The target was Ferrous iron transport protein A from the Terrabacteria group.

Target sequence: MILPIANTERDYVILEVAGTDKLRQYLASLGIIKGKSLRIMSQGKTGTIILVNETRLALNYDIAKLITIA

Starting antibody Fv: VH: EVQLQQSGVELVRAGSSVKMSCKASGYTFELFDINWVKQRPGQGLEWIGYNDPLFDNIAYNEKFKGKTTLTVDKSSSTAYMQLRSLTSEDSAVYFCARANEPVTPANSGYWGQGTTLTVSS VL: DIQMTQIPSSLSASLGDRVSISCRASQDIDEYLNWYQQKPDGTIKLLIYFASDLHSGVPSRFSGSGSGTDYSLTISNLEQEDIATYFCQQGYDYPLTFGGGTKLEIK

The two are predicted to dock like this:
């Protein structure tokens, strides 16, 4: 499922990250890459807050929808 | 180092238009949203809108939707704000601000120095 | 629009003091709450995002807390450089909105 529709307060594994090479490289530098885990902290109208590599990150909807999780 | 360099002080007549710039450096311009914020003397901060260079999306606060036009030039890593039909209520300092790392318009991690606009009658 | 009520509007304190600034939202903003510092020269910096996370390079004497509608910024061991106006801002829903600001002076 894509990140923006997933339940909060749950851990997920990243299955795929879409987008341009520049965007994927940036997200990978933050720990958002296939095989890594994340926790969804909040789903706001401006975007999704996740916890990855012990750091909270906010992703706008257009970026969050590029991340497939299980 | 992330830097946002804004254009200089503007003194303009009521009824005219002005276009101010925000030149970004130290990061990949297209990956981050640019917010614009107004501060009138002795008043707080007011969000104008944002431009998303990655997806070419623009959002405006409804209060500014007929007043302002937000654009970007990706080739020069520069964001622009145009204000039209200027009145004394438009006299303010205008800031551009880049979304924080992590990427989101919800907060503004890096701010330009501001552009002071004075509208004379 | 989400209204942000910030208290107090001004504050006078001594070097080394501990002060707190309150910010209340008109609805639950689920920790989408940011704090900014505006120095007397007009420059603005992000201090805290997500209610409690320090932005890069911010001294640990700044801390944020809160949830739901009620949030606070605490500055411990006040220093001269902390003379500024502090703003909260919600990032939960558009339009993004700011509190009215708290002007901090050192006496």
């Amino acid at each position: 499922m894509i990140l923006p529709i997933a339940n909060t307060e749950r851990d997920y594994v990243i299955l795929e990250v879409a987008g341009t090479d520049k965007l994927r490289q940036y997200l990978a530098s933050l720990g958002i890459i296939k095989g890594k885990s994340l926790r969804i902290m909040s789903q706001g109208k401006t975007g999704t807050i996740i916890l990855v590599n012990e750091t909270r990150l906010a992703l706008n909807y257009d970026i969050a929808k590029l991340i497939t999780i299980a | 180092e992330v830097q946002l360099q804004q254009s200089g002080v503007e003194l303009v007549r009521a009824g005219s238009s002005v276009k101010m710039s925000c030149k970004a450096s130290g990061y990949t311009f297209e990956l981050f949203d640019i917010n614009w914020v107004k501060q009138r003397p002795g008043q707080g901060l007011e969000w104008i809108g944002y431009n998303d260079p990655l997806f070419d999306n623009i959002a405006y606060n409804e209060k500014f939707k007929g007043k302002t036009t937000l654009t970007v030039d990706k080739s020069s890593s520069t964001a622009y704000m145009q204000l039209r039909s200027l009145t004394s209520e438009d006299s303010a300092v205008y800031f551009c601000a880049r979304a924080n790392e992590p990427v989101t318009p919800a907060n503004s991690g890096y701010w330009g120095q501001g552009t002071t606009l004075t509208v004379s009658s | 629009d989400i209204q942000m009520t910030q208290i107090p509007s001004s504050l006078s304190a001594s070097l080394g003091d501990r002060v707190s600034i309150s910010c209340r939202a008109s609805q639950d903003i689920d920790e989408y709450l940011n704090w900014y510092q505006q120095k007397p020269d007009g420059t603005i910096k992000l201090l805290i995002y997500f209610a409690s996370d320090l932005h890069s390079g911010v001294p640990s004497r700044f801390s944020g807390s809160g949830s739901g509608t009620d949030y606070s910024l605490t500055i411990s061991n006040l220093e001269q450089e902390d003379i500024a106006t502090y703003f909260c801002q919600q990032g939960y829903d558009y339009p993004l909105t700011f509190g009215g600001g708290t002007k901090l002076e050192i006496k």

All structures and effects on binding described here were computed predictions, not measurements.

## Mutant 1: H:Thr104Ser/L:Tyr32Arg

H:Thr104 packed against the target's Ala58 (H: and L: mark the antibody's sequentially numbered heavy and light chains; target residues have no prefix). L:Tyr32 lay against Ser42, Gly44 and Ile49 and hydrogen-bonded to the backbone of Gly44 and Gly47.

Predicted binding was far weaker than for the starting design, which remained the baseline. No reliable pose emerged. Losing a methyl group and an aromatic ring may have cost packing, but the two effects could not be separated.

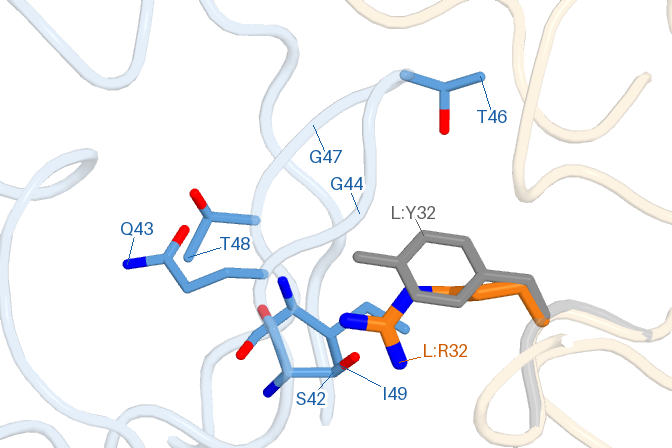
L:Tyr32Arg overlaid on the earlier pose near Ser42, Gly44 and Ile49, with the old side chain gray, the new one orange and target residues blue. Each close-up shows one of several predicted models, with close polar atoms joined by dashes; the text counts only contacts that most of the models share.

## Mutant 2: L:Phe50Lys/L:Tyr94Arg

L:Phe50 packed against Ile49, Arg56, Leu57 and Ala58, and made a backbone hydrogen bond to Arg56. L:Tyr94 rested on Thr46.

The pair was predicted to diminish binding greatly, and the model found no dependable arrangement. Both mutations traded rings for positive charges, plausibly unwelcome near the target's own Arg56 and Lys45.

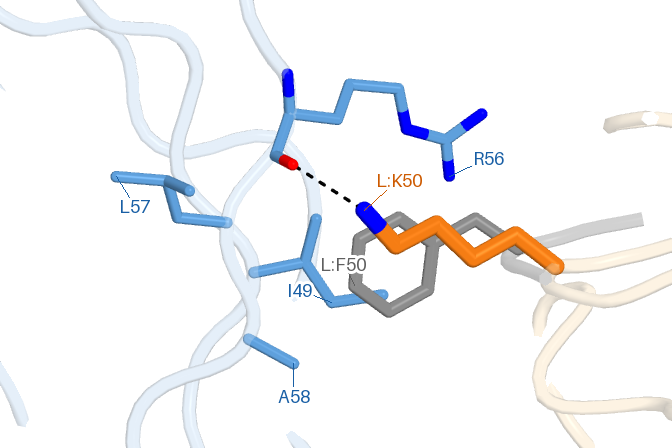
L:Phe50Lys with Ile49, Arg56, Leu57 and Ala58.

## Mutant 3: H:Val103Thr

H:Val103, in CDR-H3, touched Tyr26 and Ile63.

Predicted binding hardly changed, and the baseline stood. Threonine kept Ile63, lost Tyr26 and hydrogen-bonded to Asn60, while the L:Asp93 salt bridge to Lys45 disappeared. The polar gains may simply have offset the losses.

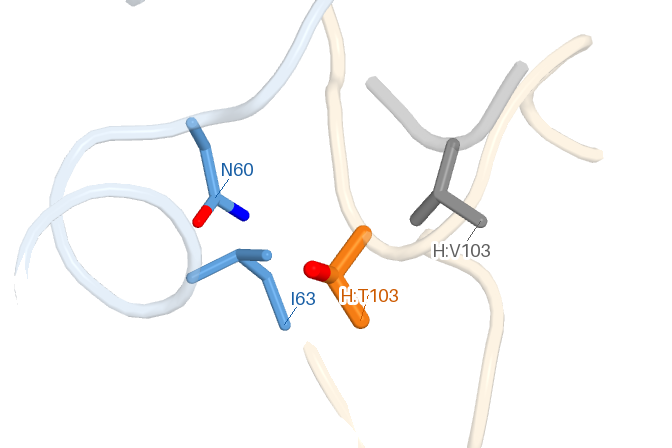
H:Val103Thr near Asn60 and Ile63, with the old binder overlaid on the new pose.

## Mutant 4: L:Tyr32His

Here the CDR-L1 tyrosine covering Ser42, Gly44 and Ile49 was replaced on its own.

The mutant was expected to bind about as well as the baseline and was not kept. Histidine still packed on Ser42 and Ile49, and a hydrogen bond to Ser42 replaced those to the glycines. Tyrosine's particular bonds thus seemed dispensable.

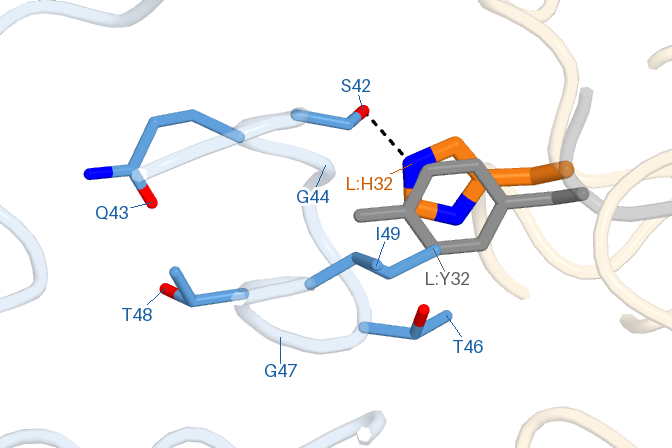
L:Tyr32His with Ser42, Gly44, Gly47 and Ile49.

## Mutant 5: H:Leu31Ile/L:Asp93Pro

H:Leu31 sat against the helical residues Leu23 and Tyr26. L:Asp93 packed on Lys45 and formed a salt bridge with it.

These mutations were predicted to destabilize the complex severely, leaving no trustworthy pose. Isoleucine branches closer to the backbone than leucine, and proline restricts loop shape, so either could have spoiled the fit.

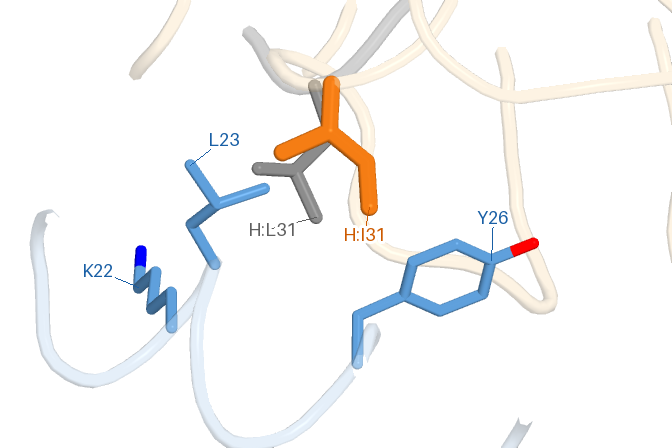
H:Leu31Ile with Lys22, Leu23 and Tyr26.

## Mutant 6: H:Asn57His

H:Asn57, in CDR-H2, hydrogen-bonded to Asp62.

Predicted binding stayed level, so the baseline was retained. Histidine only grazed Asp62, and H:Phe55 lost Ile63. New hydrogen bonds from H:Asp33 to Asn60 and from L:Tyr32 to the Ser42 backbone may have compensated, or the original bond may have mattered little.

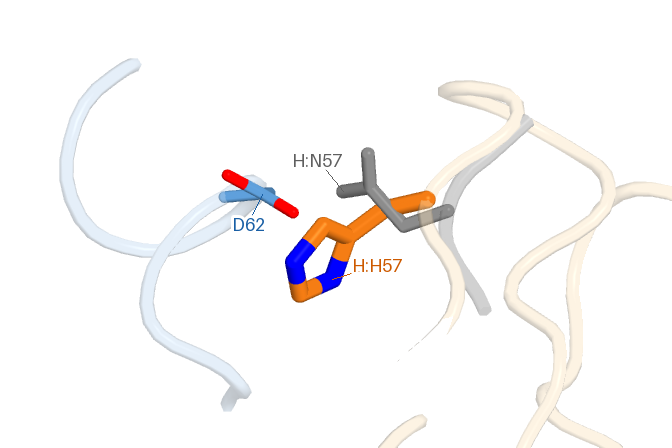
H:Asn57His beside Asp62.

## Mutant 7: L:Tyr32Trp

L:Tyr32 still packed on Ser42, Gly44 and Ile49, with hydrogen bonds to the Gly44 and Gly47 backbone.

Tryptophan was predicted to boost binding greatly, and this mutant became the baseline. It hydrogen-bonded to Ser42 and spread over Ser42, Gly44, Gly47, Thr48, Ile49 and Ala58, although the L:Asp93 salt bridge to Lys45 was lost. Histidine had also bonded to Ser42 without a gain, so broader packing was the likelier cause. Glycines leave the backbone exposed, offering a surface that suits a wide, flat ring.

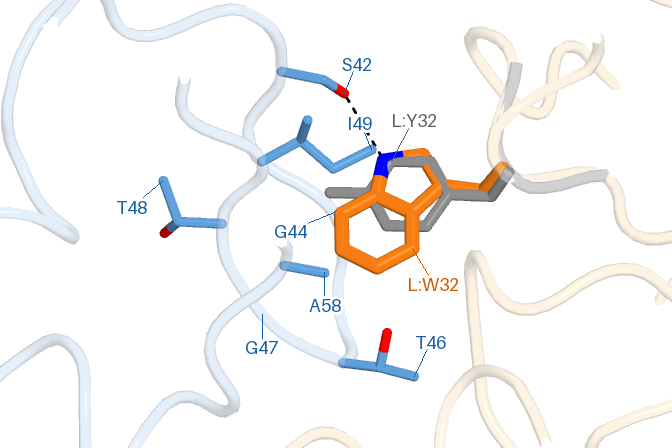
L:Tyr32Trp with Ser42, Gly44, Gly47, Thr48, Ile49 and Ala58.

## Mutant 8: H:Ala106Met/L:Ser52Ala

H:Ala106 only brushed Thr46, while L:Ser52 hydrogen-bonded to Arg56.

The mutant was expected to be a weaker binder than the new baseline. Methionine packed on Thr46 and Ala58, and the L:Asp93 salt bridge returned, but alanine made no lasting contact. The missing bond to Arg56 may have outweighed those gains, or methionine may have fitted awkwardly.

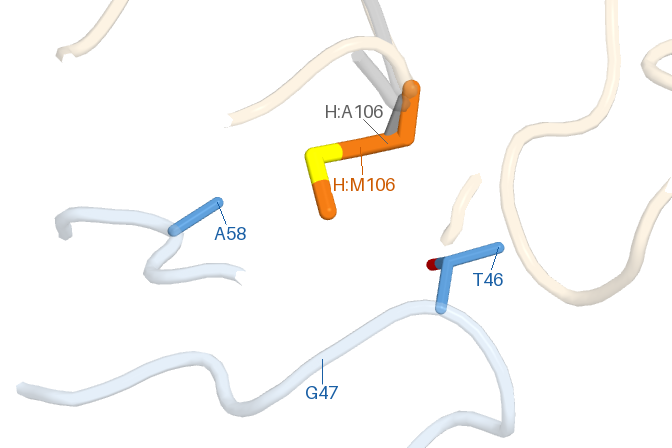
H:Ala106Met with Thr46, Gly47 and Ala58.

## Mutant 9: H:Phe55Trp/L:Phe50Lys

H:Phe55 lay against Asp62 and Ile63, and L:Phe50 covered Ile49, Arg56, Leu57 and Ala58.

Predicted binding was much weaker, with no convincing pose. Both mutants carrying L:Phe50Lys had now fared this way, suggesting that this largely nonpolar patch beside Arg56 disfavored lysine. Each carried another mutation, however, so the case was unproven.

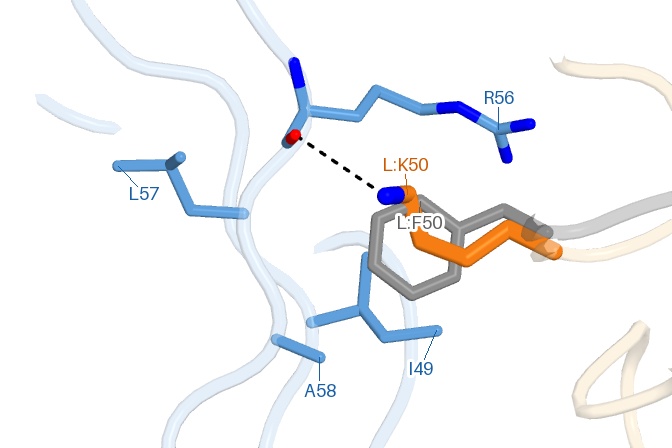
L:Phe50Lys with the target's Ile49, Arg56, Leu57 and Ala58.

## Mutant 10: L:Asp30Pro/L:Tyr92Leu

L:Asp30 hydrogen-bonded to Ser42. L:Tyr92 packed on Gly44, and its backbone bonded to that of Lys45 and Thr46.

Together the mutations were predicted to diminish binding. Leucine preserved the backbone bonds but lost Gly44, and proline scarcely reached Ser42. Either loss could explain the decline, which new packing of H:Thr104 on Asn60 did not prevent.

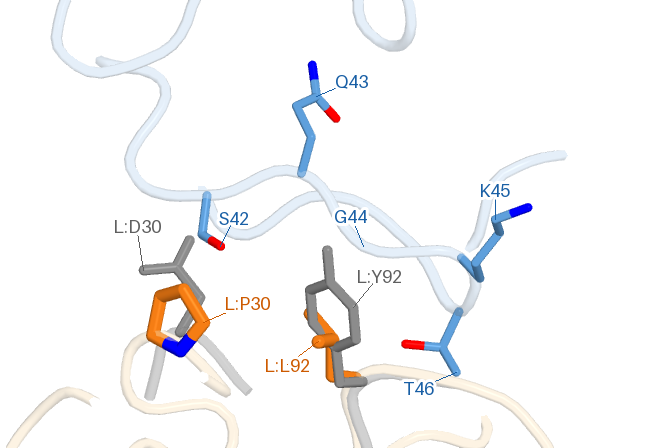
L:Asp30Pro and L:Tyr92Leu with Ser42, Gly44, Lys45 and Thr46.

## Mutant 11: H:Asn57Lys

The asparagine hydrogen-bonded to Asp62 was changed again, this time to a positive residue.

No real shift in binding was predicted, and the baseline held. Lysine formed a salt bridge with Asp62, but such pairs often gain little because both charges must shed water. With histidine also neutral in effect, this position appeared tolerant.

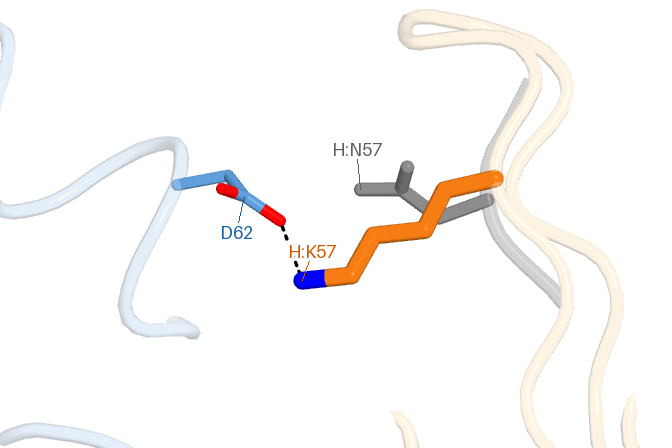
H:Asn57Lys beside Asp62.

## Mutant 12: H:Leu31Asp

H:Leu31, in CDR-H1, packed on Leu23 and Tyr26.

Aspartate was predicted to destabilize the complex sharply. It kept Tyr26 but lost Leu23, and its neighbors' contacts shifted: H:Phe32 left Tyr26, H:Pro102 moved from Leu57 and Ala58 to Tyr26, and H:Phe55 reached Leu23. A short, charged side chain probably suited this hydrophobic helix face poorly.

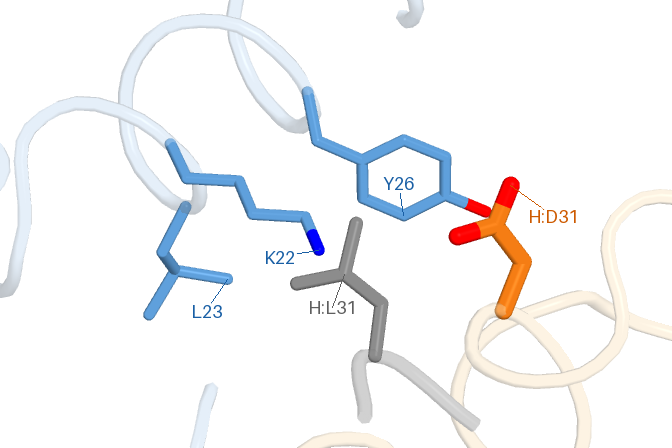
H:Leu31Asp with Lys22, Leu23 and Tyr26.

## Mutant 13: L:Asp53Ser/L:Tyr94Trp

L:Asp53 formed a salt bridge with Arg56, and L:Tyr94 packed on Thr46.

A weaker binder was expected from this pair. Serine offered Arg56 only a hydrogen bond, tryptophan still touched just Thr46, and L:Phe50 lost Leu57 and Ala58. A looser hold around Arg56 was a plausible cause, though the larger ring could have contributed.

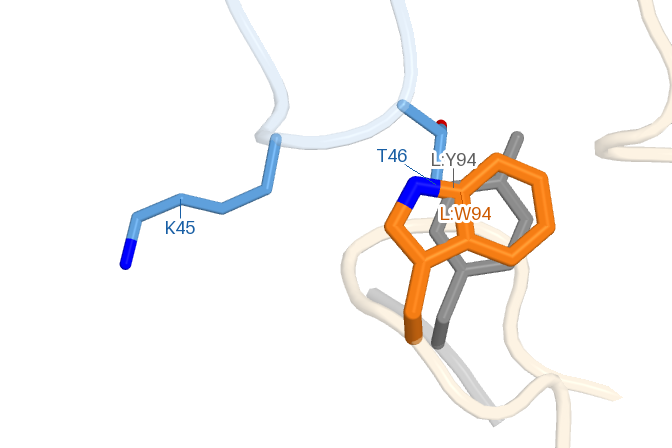
L:Tyr94Trp with Lys45 and Thr46.

## Mutant 14: H:Thr28Glu

H:Thr28 rested against Lys22.

Predicted binding was essentially unchanged, and the mutation was not carried forward. Glutamate kept the packing and added a salt bridge to Lys22. As in mutant 11, the cost of shedding water may have cancelled the attraction.

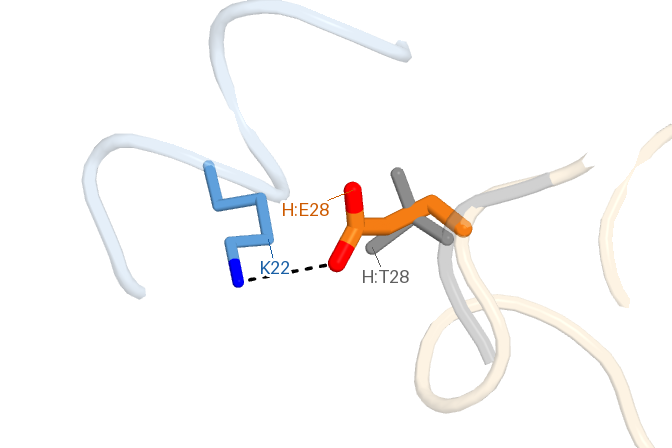
H:Thr28Glu beside Lys22.

## Mutant 15: H:Asp33Arg/L:Tyr49Phe

H:Asp33 hydrogen-bonded to Asn60, and the framework residue L:Tyr49 made only glancing contact with Arg56.

Predicted binding was stronger, and both mutations joined L:Tyr32Trp in the baseline. Arginine packed on Asn60 and formed a salt bridge with Asp62, while phenylalanine packed on Arg56. Elsewhere, L:Phe50 gained Met41 and Ser42, H:Pro102 lost Leu59, H:Val103 lost a backbone bond to Asn60, and L:Glu31 lost its salt bridge to Arg56.

Reversing the charge may have helped because Asp62 already faced the like-charged H:Asp52, but the phenylalanine's packing could equally have been responsible.

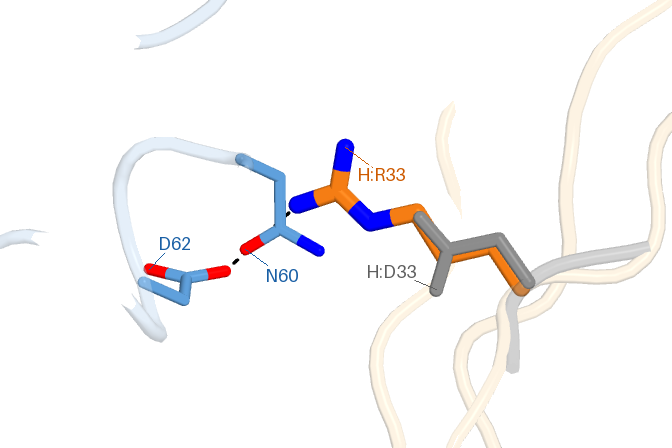
H:Asp33Arg with Asn60 and Asp62.

## Mutant 16: L:Glu31Ile

In this baseline, L:Glu31 had no persistent contact with the target.

Isoleucine was predicted to stabilize the complex and was kept. It packed on Ile49, L:Asp30 added a backbone hydrogen bond to Ser42, and L:Phe50 shifted from Met41 and Ser42 back to Leu57 and Ala58. Replacing an unpaired charge with a nonpolar side chain probably extended the hydrophobic cluster around Ile49.

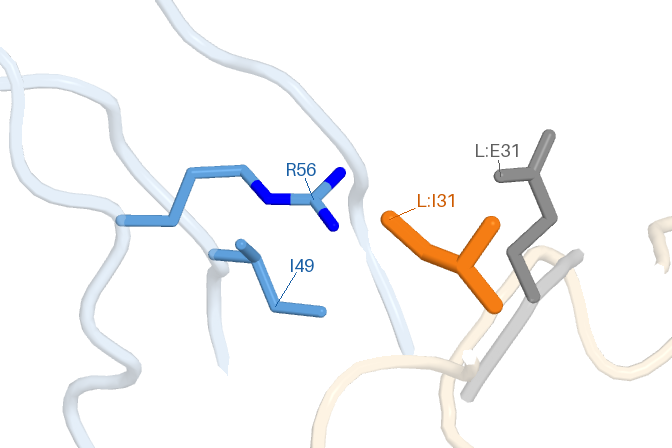
L:Glu31Ile with Ile49 and Arg56.

## What the predictions favored

Mutant 16, carrying H:Asp33Arg/L:Glu31Ile/L:Tyr32Trp/L:Tyr49Phe, was the best design overall. It had a confidently modelled interface and was expected to be a far stronger binder than the starting antibody.

Final sequence: VH: EVQLQQSGVELVRAGSSVKMSCKASGYTFELFRINWVKQRPGQGLEWIGYNDPLFDNIAYNEKFKGKTTLTVDKSSSTAYMQLRSLTSEDSAVYFCARANEPVTPANSGYWGQGTTLTVSS VL: DIQMTQIPSSLSASLGDRVSISCRASQDIDIWLNWYQQKPDGTIKLLIFFASDLHSGVPSRFSGSGSGTDYSLTISNLEQEDIATYFCQQGYDYPLTFGGGTKLEIK

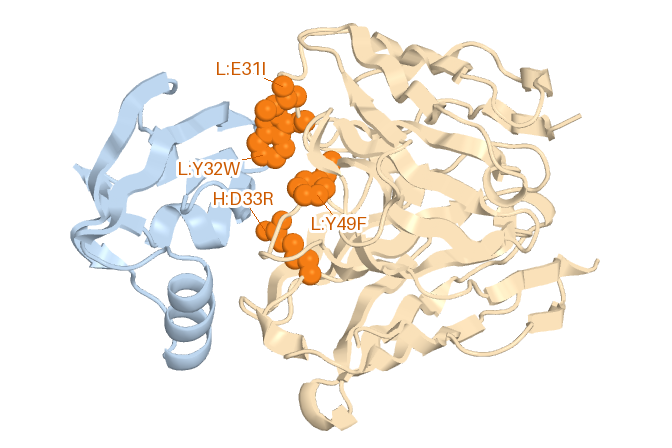
The final complex, with the target pale blue, the binder pale orange and side chains that differ from the start as orange spheres.

The predictions chiefly favored nonpolar cover for the target's surface from Ser42 to Ile49: a broad tryptophan at L:32, with isoleucine at L:31 and phenylalanine at L:50 around Ile49. On the helix, Leu23 and Tyr26 were best served by leucine at H:31.

Evidence for the polar contacts came largely from paired mutations and was less certain. It favored keeping L:Ser52 and L:Asp53 on Arg56, L:Asp30 on Ser42 and L:Tyr92 along Gly44 to Thr46, and adding arginine at H:33 near Asp62 together with phenylalanine at L:49. New salt bridges from H:28 or H:57 brought no predicted benefit. The changes to avoid were aspartate at H:31 and, more tentatively, positive residues in place of the light chain's aromatic rings or prolines at L:30 and L:93.